# Antibody Fv mutations against a DUF86 domain-containing protein

The target is a DUF86 domain-containing protein from Chloroflexota.

Target sequence: MRNDEVLLLDVLIAARRILEFVGKLDFAAFEHDEKTKSAVIREIQVIGEASRLLSSQAKENHSAVDWAAMAGMRNRVIHEYFNIDVDIVWDVIQNDIPALAAHLSTLLPASDEE

Starting Fv, numbered sequentially along each chain: VH: QVQLQESGPGLVKPSETLSLTCTVSGFSISDHAWHWVRQAPGKGLEWLGVIVGGVAISYNTPFTSRLTISVDTSKNQFSLKLSSVTAADTAVYYCARVEDNGLAHWGQGTLVTVSS VL: EIVLTQSPDFQSVTPKEKVTITCRASQSLYSYLHWYQQKPDQSPKLLIKHVSKSASGIPSRFSGSGSGTDFTLTINSLEAEDAATYYCQQSLSDRFTFGQGTKLEIK

Folding the sequences together gives this model.
């Protein structure tokens, strides 16, 4: 079993889910959408855990991704007492997640369904 | 059909910056992954870097301090700048598009000579 | 960096013979290995993607095989037009690398 390949897929799927959940919402709509915010935070946690578990070799093979920043992303968006910083979450959605998905999408095996 | 065409000066002086542009037709530069590859005369292929989805950039390690890849979405172009060139940078420069992880579409290549 | 080492560097071959070219990787590539053909003064052409999948328009005499660190390009019944340099390339890393090339000439 290629554990790193599964972890990379988990990161990619989570990143794509975040983009799908947000869709075409603007910040104002996102800010008031409690279900979407909760779903995004869950996927950020998936990215963080998978990033922490990747082997050193996998991180070196995908060194364009800042894996330390991905592993720490949950702590950036959730303050003490489980408060969500909506501004930071929005910044992550707009800037970090698209780049992460782009980096990983070209590195996975070819699929007839690309 | 996808077409890629490299353009830029064929002669660059040592220590100056080599600048090339790849013009893309048939697909938006904001989609897919777009690569630069070079080949010195009589030598093998050397990968330089990529831009993915118009936002994610990776460089070959020896070039990280000298190489810049950028996009101009309004002209559907992506570009390469290589600073502080020497004769070792003389090569045919190709732009290419990946399809299913393979480089399926290549430009015709442009020779850049670094000479006084 | 993932190093790809091809063998042989050069081979002189007779038409209709079976030709094999090998590529050895410095780490396991799984399926992230591709083959290219380059004729003189031309751009490289994708032949085989993901070890064994033919690219569009490639003659059936070209096939690929292998796994792990050892991969092979096979040309069954070589034709004169197959005189070219062949490269393997890995896409496992976000930094692509190529093998050094194998030049085939016709006797």
């Amino acid at each position: 079993m290629r554990n790193d390949e599964v972890l990379l897929l988990d990161v990619l799927i989570a990143a794509r889910r975040i983009l799908e959940f947000v869709g075409k919402l603007d910040f104002a709509a996102f800010e008031h959408d409690e279900k979407t915010k909760s779903a995004v935070i869950r996927e950020i946690q998936v990215i963080g855990e998978a990033s922490r578990l990747l082997s050193s070799q996998a991180k070196e093979n995908h060194s364009a991704v800042d894996w330390a920043a991905m592993a720490g992303m949950r702590n950036r968006v959730i303050h003490e007492y489980f408060n969500i910083d909506v501004d930071i979450v929005w910044d992550v959605i707009q800037n970090d997640i698209p780049a992460l998905a782009a980096h990983l999408s070209t590195l996975l095996p070819a699929s007839d369904e690309e | 059909q996808v077409q890629l065409q490299e353009s830029g000066p064929g002669l660059v002086k040592p220590s100056e910056t080599l600048s090339l542009t790849c013009t893309v037709s048939g697909f938006s530069i904001s989609d897919h992954a777009w690569h630069w590859v070079r080949q010195a005369p009589g030598k093998g292929l050397e990968w330089l870097g990529v831009i993915v989805g118009g936002v994610a950039i990776s460089y070959n390690t020896p070039f990280t301090s000298r190489l810049t890849i950028s996009v101009d979405t309004s002209k559907n172009q992506f570009s390469l700048k290589l600073s502080s060139v020497t004769a070792a940078d003389t090569a045919v420069y190709y732009c290419a598009r990946v399809e299913d992880n393979g480089l399926a579409h290549w430009g015709q290549g442009t020779l850049v000579t670094v000479s006084s | 960096e993932i190093v790809l080492t091809q063998s042989p560097d050069f081979q002189s071959v007779t038409p209709k013979e079976k030709v094999t070219i090998t590529c050895r990787a410095s780490q396991s590539l799984y399926s992230y290995l591709h083959w290219y053909q380059q004729k003189p003064d031309q751009s490289p052409k994708l032949l085989i993607k993901h070890v064994s999948k033919s690219a569009s328009g490639i003659p059936s005499r070209f096939s690929g095989s292998g796994s792990g660190t050892d991969f092979t390009l096979t040309i069954n019944s070589l034709e004169a037009e197959d005189a070219a340099t062949y490269y393997c390339q890995q896409s496992l890393s976000d930094r692509f690398t190529f093998g050094q090339g194998t030049k085939l000439e016709i006797k």

All structures and outcomes here are computed predictions rather than measurements, and real binding may differ.

## Trial 1: VH p.Ala56Met + VL p.Ser31Lys

VH Ala56, in CDR-H2, rests against target Ala102 and His103, while VL Ser31, in CDR-L1, makes no lasting target contact. The binder bearing both mutations is predicted to stick to the target less well than the starting design.

The variant cannot be placed reliably, so its contacts are unknown and neither longer side chain can be singled out. Both mutations are dropped.

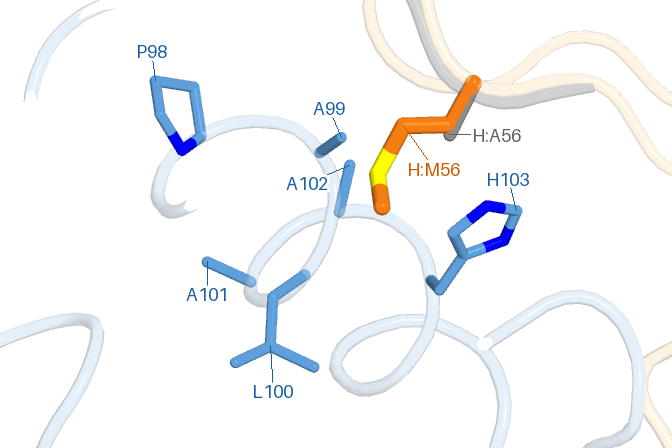
VH p.Ala56Met overlaid on the earlier pose near target Ala99, Ala102 and His103, with the old side chain gray, the new one orange and target residues blue. Only one of the repeated predictions is pictured each time, with dashes for its possible hydrogen bonds; a bond that most other predictions lack is treated as absent in the text.

## Trial 2: VL p.Gln27His + VL p.Tyr32Val

In CDR-L1, VL Gln27 touches target Gln57 and hydrogen-bonds to target Asn61. VL Tyr32 lies against target Leu107 and Pro109 and hydrogen-bonds to that leucine's backbone. Predicted binding is greatly diminished by the pair.

No dependable binding geometry emerges. Valine lacks tyrosine's reach and hydroxyl, and histidine may not reproduce glutamine's hydrogen bond, so either could contribute. The starting design stays.

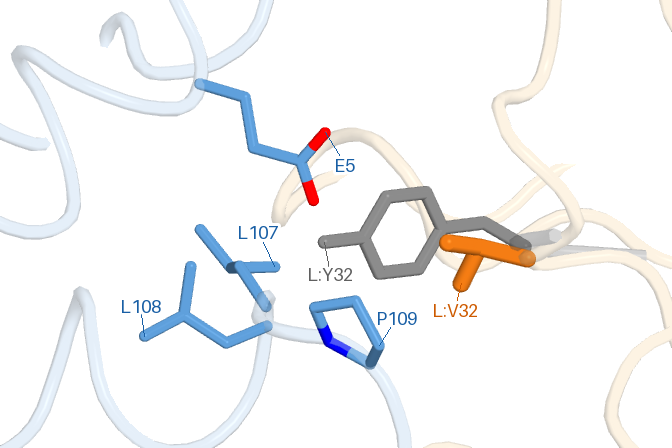
VL p.Tyr32Val overlaid on the earlier pose, with target Glu5, Leu107, Leu108 and Pro109.

## Trial 3: VL p.Tyr30Asp + VL p.Tyr32Phe

Both CDR-L1 tyrosines change: VL Tyr30 leans on target Arg2, and VL Tyr32 meets target Leu107 and Pro109. The combination is a large predicted loss for binding relative to the starting design.

The modelled complex is too uncertain to show new contacts. Phenylalanine keeps the ring but loses the hydroxyl, while aspartate trades a broad aromatic face for a short charged group. Either loss may matter, and neither mutation is kept.

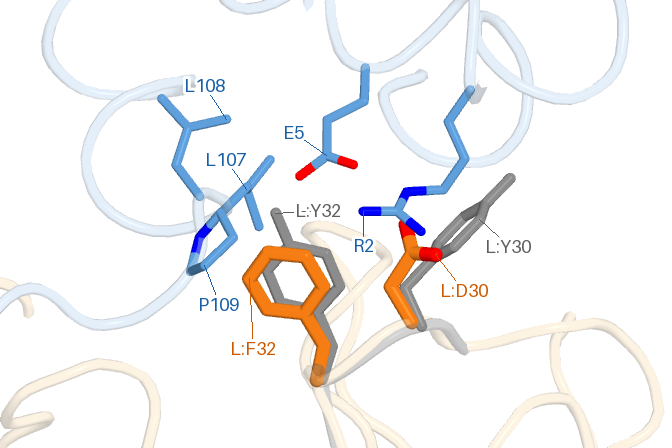
VL p.Tyr30Asp + VL p.Tyr32Phe overlaid on the earlier pose, with target Arg2, Glu5, Leu107 and Pro109.

## Trial 4: VH p.Val52Trp + VH p.Ala56Met

These small CDR-H2 residues face a target helix, VH Val52 touching its Ala102 and Thr106, and VH Ala56 its Ala102 and His103. This variant is predicted to bind far more tightly than the starting design and becomes the best design so far.

VH Trp52 covers target Ala64, Ala102 and His103 and hydrogen-bonds to target Thr106. VH Met56 reaches target Ala64, Val65, Ala99 and His103. Both now span the helix and a neighboring loop, probably burying nonpolar surface that the smaller side chains leave open.

The binder also shifts. VH Ala33 meets target Thr106, and VH Asn101 touches target Leu107 and bonds to its backbone. VL Tyr32 gives up its bond to that backbone, and VL Gln27 leaves target Gln57 and Asn61. The same methionine appears in the unfavorable trial 1, so its value may depend on its partner, but neither mutation is tested alone.

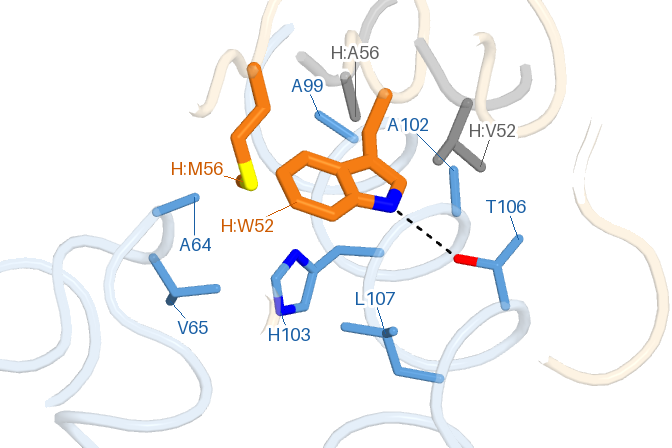
VH p.Val52Trp + VH p.Ala56Met, with target Ala64, Val65, Ala99, Ala102, His103 and Thr106.

## Trial 5: VH p.Asp100Asn + VL p.Ser31Lys

VH Asp100, in CDR-H3, now only grazes target Ala110, and VL Ser31 has no steady partner on the target. The binder bearing these mutations is expected to stick far less well than the best design so far.

With no trustworthy placement, contacts cannot explain the drop. Both mutations make the binder more positive, and the lysine has now featured in two losses, but their effects cannot be separated. Both are discarded.

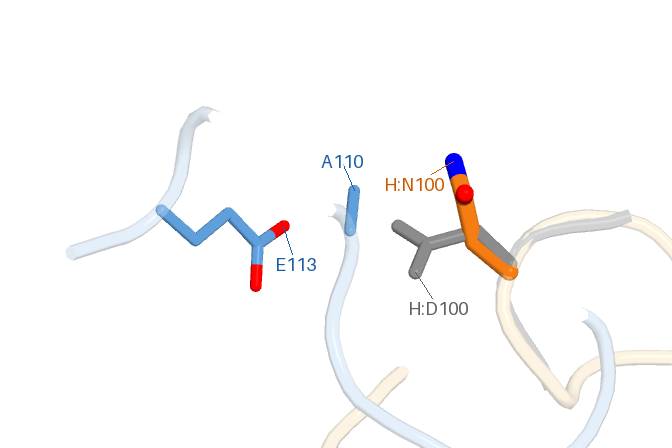
VH p.Asp100Asn overlaid on the earlier pose, with target Ala110 and Glu113.

## Trial 6: VH p.Asp100Asn + VH p.Gly102Pro

Here the same change at VH Asp100, beside target Ala110, is examined with one at VH Gly102, a CDR-H3 residue without consistent target contact. Computed binding is sharply diminished, and the best design so far stands.

The variant's position on the target is unresolved. Proline restricts the backbone where glycine allows freedom and might distort CDR-H3, although the asparagine could equally be responsible.

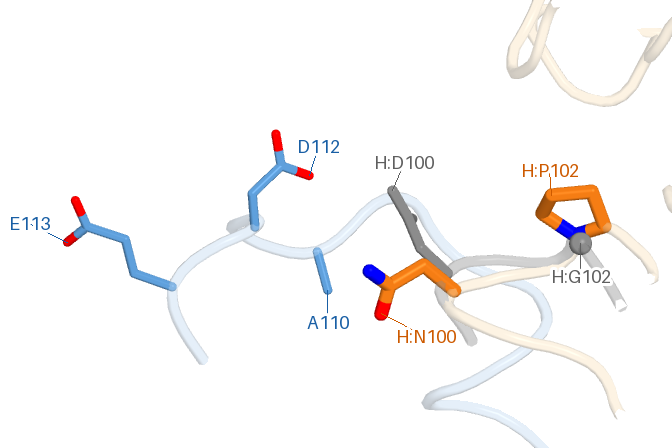
VH p.Asp100Asn + VH p.Gly102Pro, with target Ala110, Asp112 and Glu113.

## Trial 7: VH p.Asp100Asn + VL p.Lys49Asn

VH Asp100, which brushes target Ala110, changes alongside VL Lys49, a framework residue with no regular target contact. The pair is a large predicted loss against the best design so far and is not retained.

Neither asparagine engages the target steadily, though VL Ser93 gains contact with target Asn61. These contacts do not explain the result. The VH mutation is common to three large losses, suggesting that aspartate may support the loop's shape.

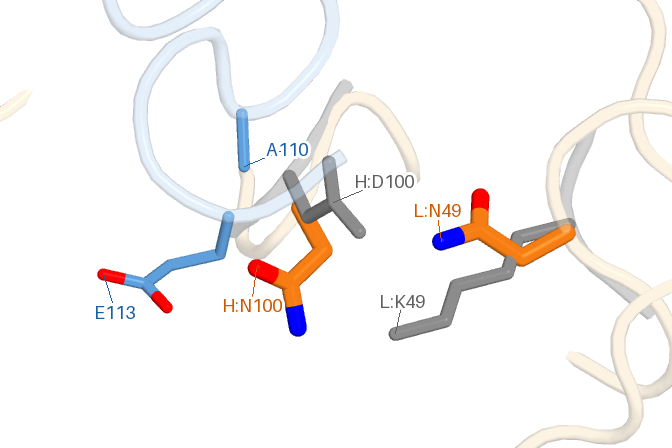
VH p.Asp100Asn + VL p.Lys49Asn, with target Ala110 and Glu113.

## Trial 8: VH p.Trp52His + VH p.Asn101Thr

VH Trp52 covers target Ala64, Ala102 and His103 and bonds to target Thr106. VH Asn101, in CDR-H3, hydrogen-bonds to the backbone of target Thr106 and Leu107 and touches that leucine. This variant is predicted to bind less tightly than the best design so far and is set aside.

VH His52 keeps the bond to target Thr106 and touches target His103 and Leu107, but neither alanine. VH Thr101 sits against target Leu107 and Leu108 without the backbone bonds. Elsewhere, VL Ser93 meets target Asn61, and VL Asp94 loses a hydrogen bond to target Ser63. The smaller ring and the lost bonds plausibly share the cost.

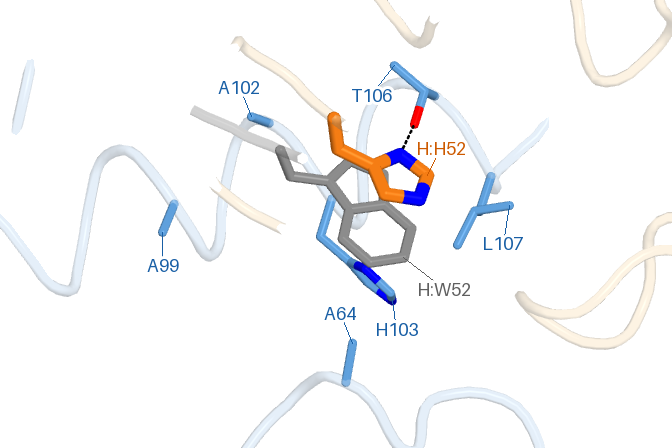
VH p.Trp52His, with target Ala64, Ala102, His103, Thr106 and Leu107.

## Trial 9: VH p.Val98Tyr + VH p.Asn101Phe

Within CDR-H3, VH Val98 touches target Thr106, and VH Asn101 holds the backbone of target Thr106 and Leu107. The binder bearing both aromatics is modelled as sticking less well than the best design so far.

VH Tyr98 keeps contact with target Thr106 and bonds to its backbone. VH Phe101 lies along target Leu108, Pro109 and Ala110, but its ring cannot make the amide's hydrogen bonds. As with threonine, other packing seems not to replace them. Neither mutation goes forward.

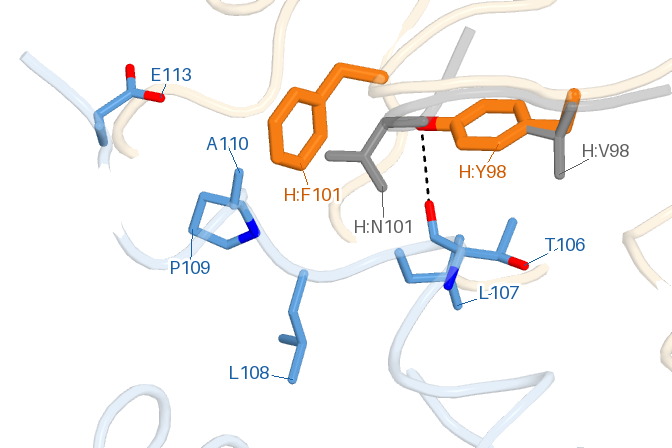
VH p.Val98Tyr + VH p.Asn101Phe, with target Thr106, Leu107, Leu108, Pro109 and Ala110.

## Trial 10: VH p.Gly53Glu + VL p.Tyr32His

VH Gly53, in CDR-H2, skims target Ala99 and Ala102. In the current pose, VL Tyr32 hydrogen-bonds to target Glu5 and rests on target Pro109. Predicted binding is greatly diminished by these mutations, leaving the best design so far unchanged.

VH Glu53 finds no stable target partner, and VL His32 touches only target Leu107. VH Val55 gains target Ala102 and His103, and VL Gln27 regains target Gln57. However, VH Trp52 loses target Ala64 and His103, and VH Ala33 loses target Thr106. Glutamate may unsettle CDR-H2 beside this largely nonpolar patch, while histidine may be too short to replace tyrosine.

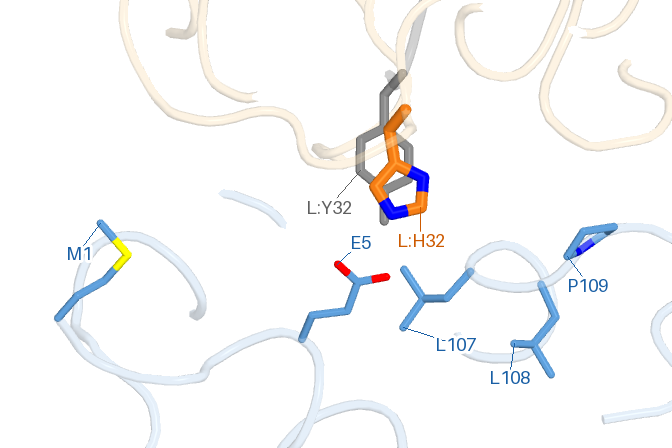
VL p.Tyr32His, with target Met1, Glu5, Leu107 and Pro109.

## Trial 11: VL p.His50Met + VL p.Ser91Gly

VL His50, in CDR-L2, has no persistent target contact at this stage, and VL Ser91, in CDR-L3, just reaches target Leu107. The pair is a predicted gain for binding, and both mutations join the best design so far.

VL Met50 settles against target Pro109, while VL Gly91 remains marginal to target Leu107. VH Asn101 loses a hydrogen bond to the backbone of target Thr106. A flexible nonpolar side chain suits the proline ring and may explain the gain, though glycine could also help by easing the loop's fit.

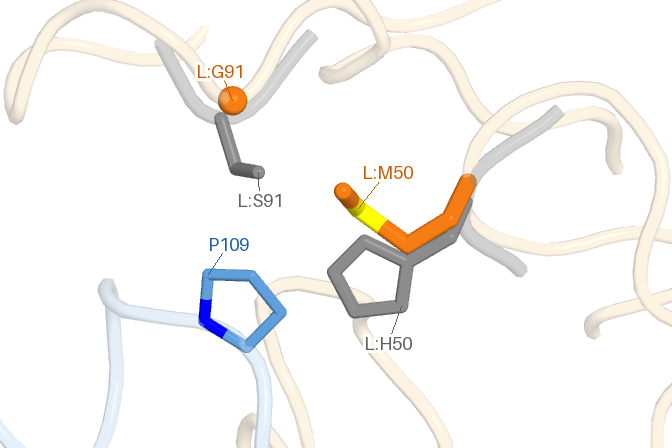
VL p.His50Met + VL p.Ser91Gly, with target Pro109.

## Trial 12: VH p.Met56Trp + VL p.Asp94Asn

VH Met56 contacts target Ala64, Val65, Ala99 and His103. VL Asp94, in CDR-L3, nestles against target Asn61, His62 and His103. It pairs backbone to backbone with target Asn61 and hydrogen-bonds to the backbone of target Ser63 and Ala64 and to that serine's side chain. This variant is predicted to bind far less tightly than the best design so far.

No reliable pose results. Tryptophan may be too bulky for the methionine's space, and asparagine probably accepts hydrogen bonds from the target loop less well than a carboxylate. Both are dropped.

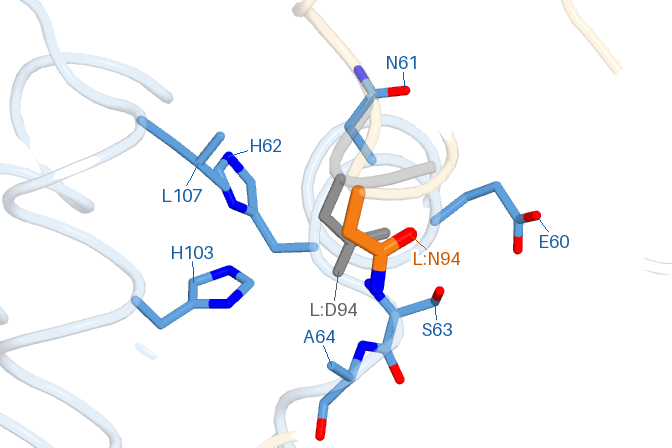
VL p.Asp94Asn overlaid on the earlier pose, with target Asn61, His62, Ser63, Ala64 and His103.

## Trial 13: VH p.Val98Asp + VL p.Arg95Val

VH Val98 sits against target Thr106, while VL Arg95, in CDR-L3, lightly brushes target Ser63. The binder bearing this pair is expected to stick far less well than the best design so far, which is retained.

Its new contacts cannot be read with confidence. Burying a charge in place of valine could be costly, and the earlier tyrosine variant is also compatible with a preference for a compact nonpolar residue. Removing the arginine may contribute too.

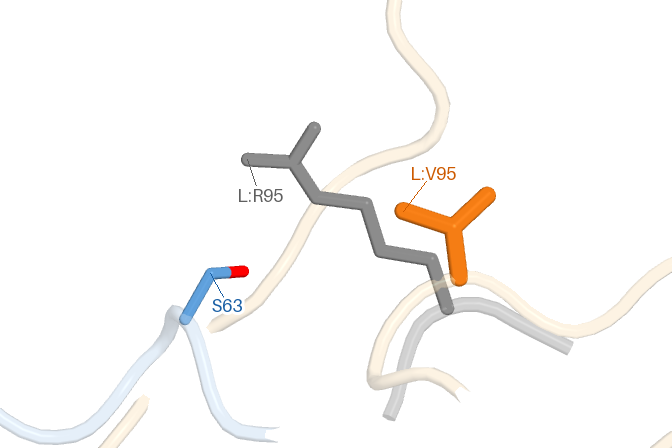
VL p.Arg95Val overlaid on the earlier pose, with target Ser63.

## Trial 14: VL p.Ser93Gln + VL p.Asp94Asn

Here neighboring CDR-L3 residues are examined: VL Ser93 grazes target Asn61, and VL Asp94 grips the target loop from Asn61 to Ala64. Modelled binding is strongly diminished relative to the best design so far, and neither mutation is kept.

The placement is again uncertain. A second large loss involving VL Asn94 strengthens the inference that the carboxylate matters, although the longer glutamine might also crowd the loop.

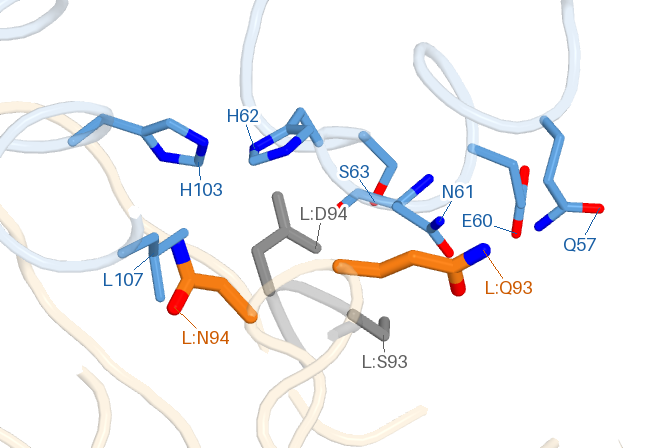
VL p.Ser93Gln + VL p.Asp94Asn overlaid on the earlier pose, with target Glu60, Asn61, His62 and Ser63.

## Trial 15: VH p.Trp52Met + VH p.Ile57Asp

VH Trp52 now contacts target Ala64, Ala102, His103 and Leu107 and bonds to target Thr106. VH Ile57, also in CDR-H2, scarcely reaches target Ala64. The pair is a large predicted loss for binding, so the best design so far stays.

No credible arrangement is available to inspect. Methionine, like histidine earlier, lacks tryptophan's broad face, and it also has no ring NH to donate a hydrogen bond. A new charge near the nonpolar patch may add to the penalty.

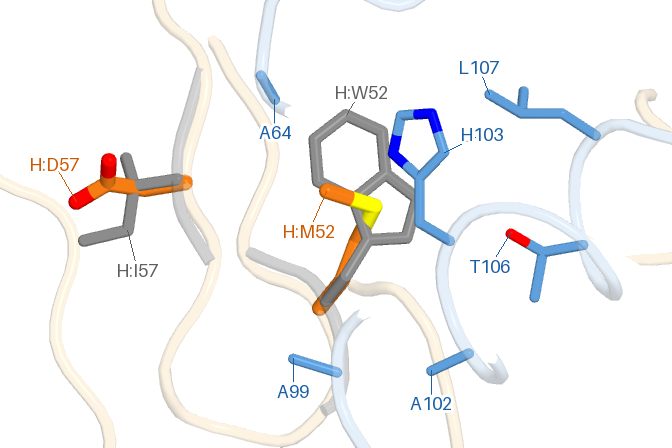
VH p.Trp52Met + VH p.Ile57Asp overlaid on the earlier pose, with target Ala64, Ala102, His103, Thr106 and Leu107.

## Trial 16: VH p.Asp100Leu + VL p.Tyr32Lys

VH Asp100 makes glancing contact with target Thr106 and Ala110, while VL Tyr32 bonds to target Glu5 and lies on target Pro109. This variant is predicted to bind far less tightly than the best design so far and is discarded.

VH Leu100 only skims target Ser105, Thr106 and Leu108. VL Lys32 forms a salt bridge with target Glu5 and bonds to the backbone of target Leu107, and VL Arg95 gains a bond to target Ser63. These polar gains may be outweighed by losing the ring against target Pro109, the VH aspartate, or both.

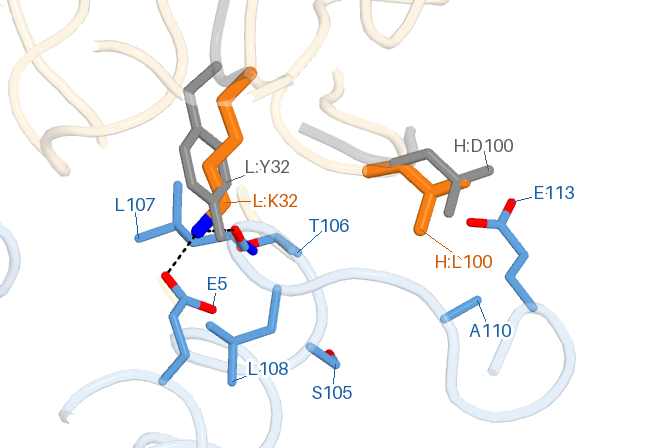
VH p.Asp100Leu + VL p.Tyr32Lys, with target Glu5, Ser105, Thr106, Leu107, Leu108 and Ala110.

## The final design

The overall best design carries VH p.Val52Trp + VH p.Ala56Met + VL p.His50Met + VL p.Ser91Gly. Its predicted binding is far better than that of the starting design, with moderate confidence in the modelled interface.

Final sequence: VH: QVQLQESGPGLVKPSETLSLTCTVSGFSISDHAWHWVRQAPGKGLEWLGVIWGGVMISYNTPFTSRLTISVDTSKNQFSLKLSSVTAADTAVYYCARVEDNGLAHWGQGTLVTVSS VL: EIVLTQSPDFQSVTPKEKVTITCRASQSLYSYLHWYQQKPDQSPKLLIKMVSKSASGIPSRFSGSGSGTDFTLTINSLEAEDAATYYCQQGLSDRFTFGQGTKLEIK

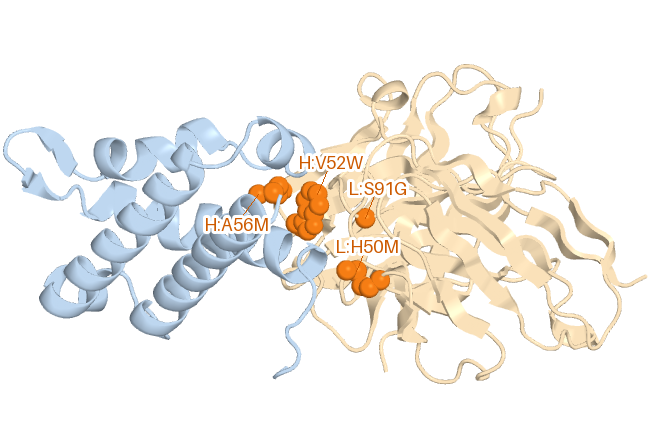
The whole final complex, with the target pale blue, the binder pale orange and side chains that differ from the start as orange spheres.

## What this target wants from a binder

The predictions favor nonpolar coverage between the target helix at Ala99 to Leu107 and the target loop at Ala64 and Val65. VH Trp52 supplies a broad ring with a hydrogen-bond donor, and VH Met56 supplies flexible reach. Small VH Ala33 and Val98 meet target Thr106, and VL Phe96 meets target Leu107. At target Pro109, the favored partners are nonpolar VL Met50, introduced together with VL Gly91, and VL Tyr32, whose hydroxyl also reaches target Glu5.

Along the target's backbone, they favor short polar side chains: a carboxylate at VL Asp94 for the target loop from Asn61 to Ala64, and an amide at VH Asn101 for target Leu107. VH Asp100 appears worth keeping despite its slight contact.

They disfavor variants that shrink VH Trp52, enlarge VH Met56, replace VL Tyr32 or VH Asn101, neutralize either aspartate, or put an acidic residue at VH position 53, 57 or 98. Because every trial changes two residues, each of these single-position preferences remains an inference.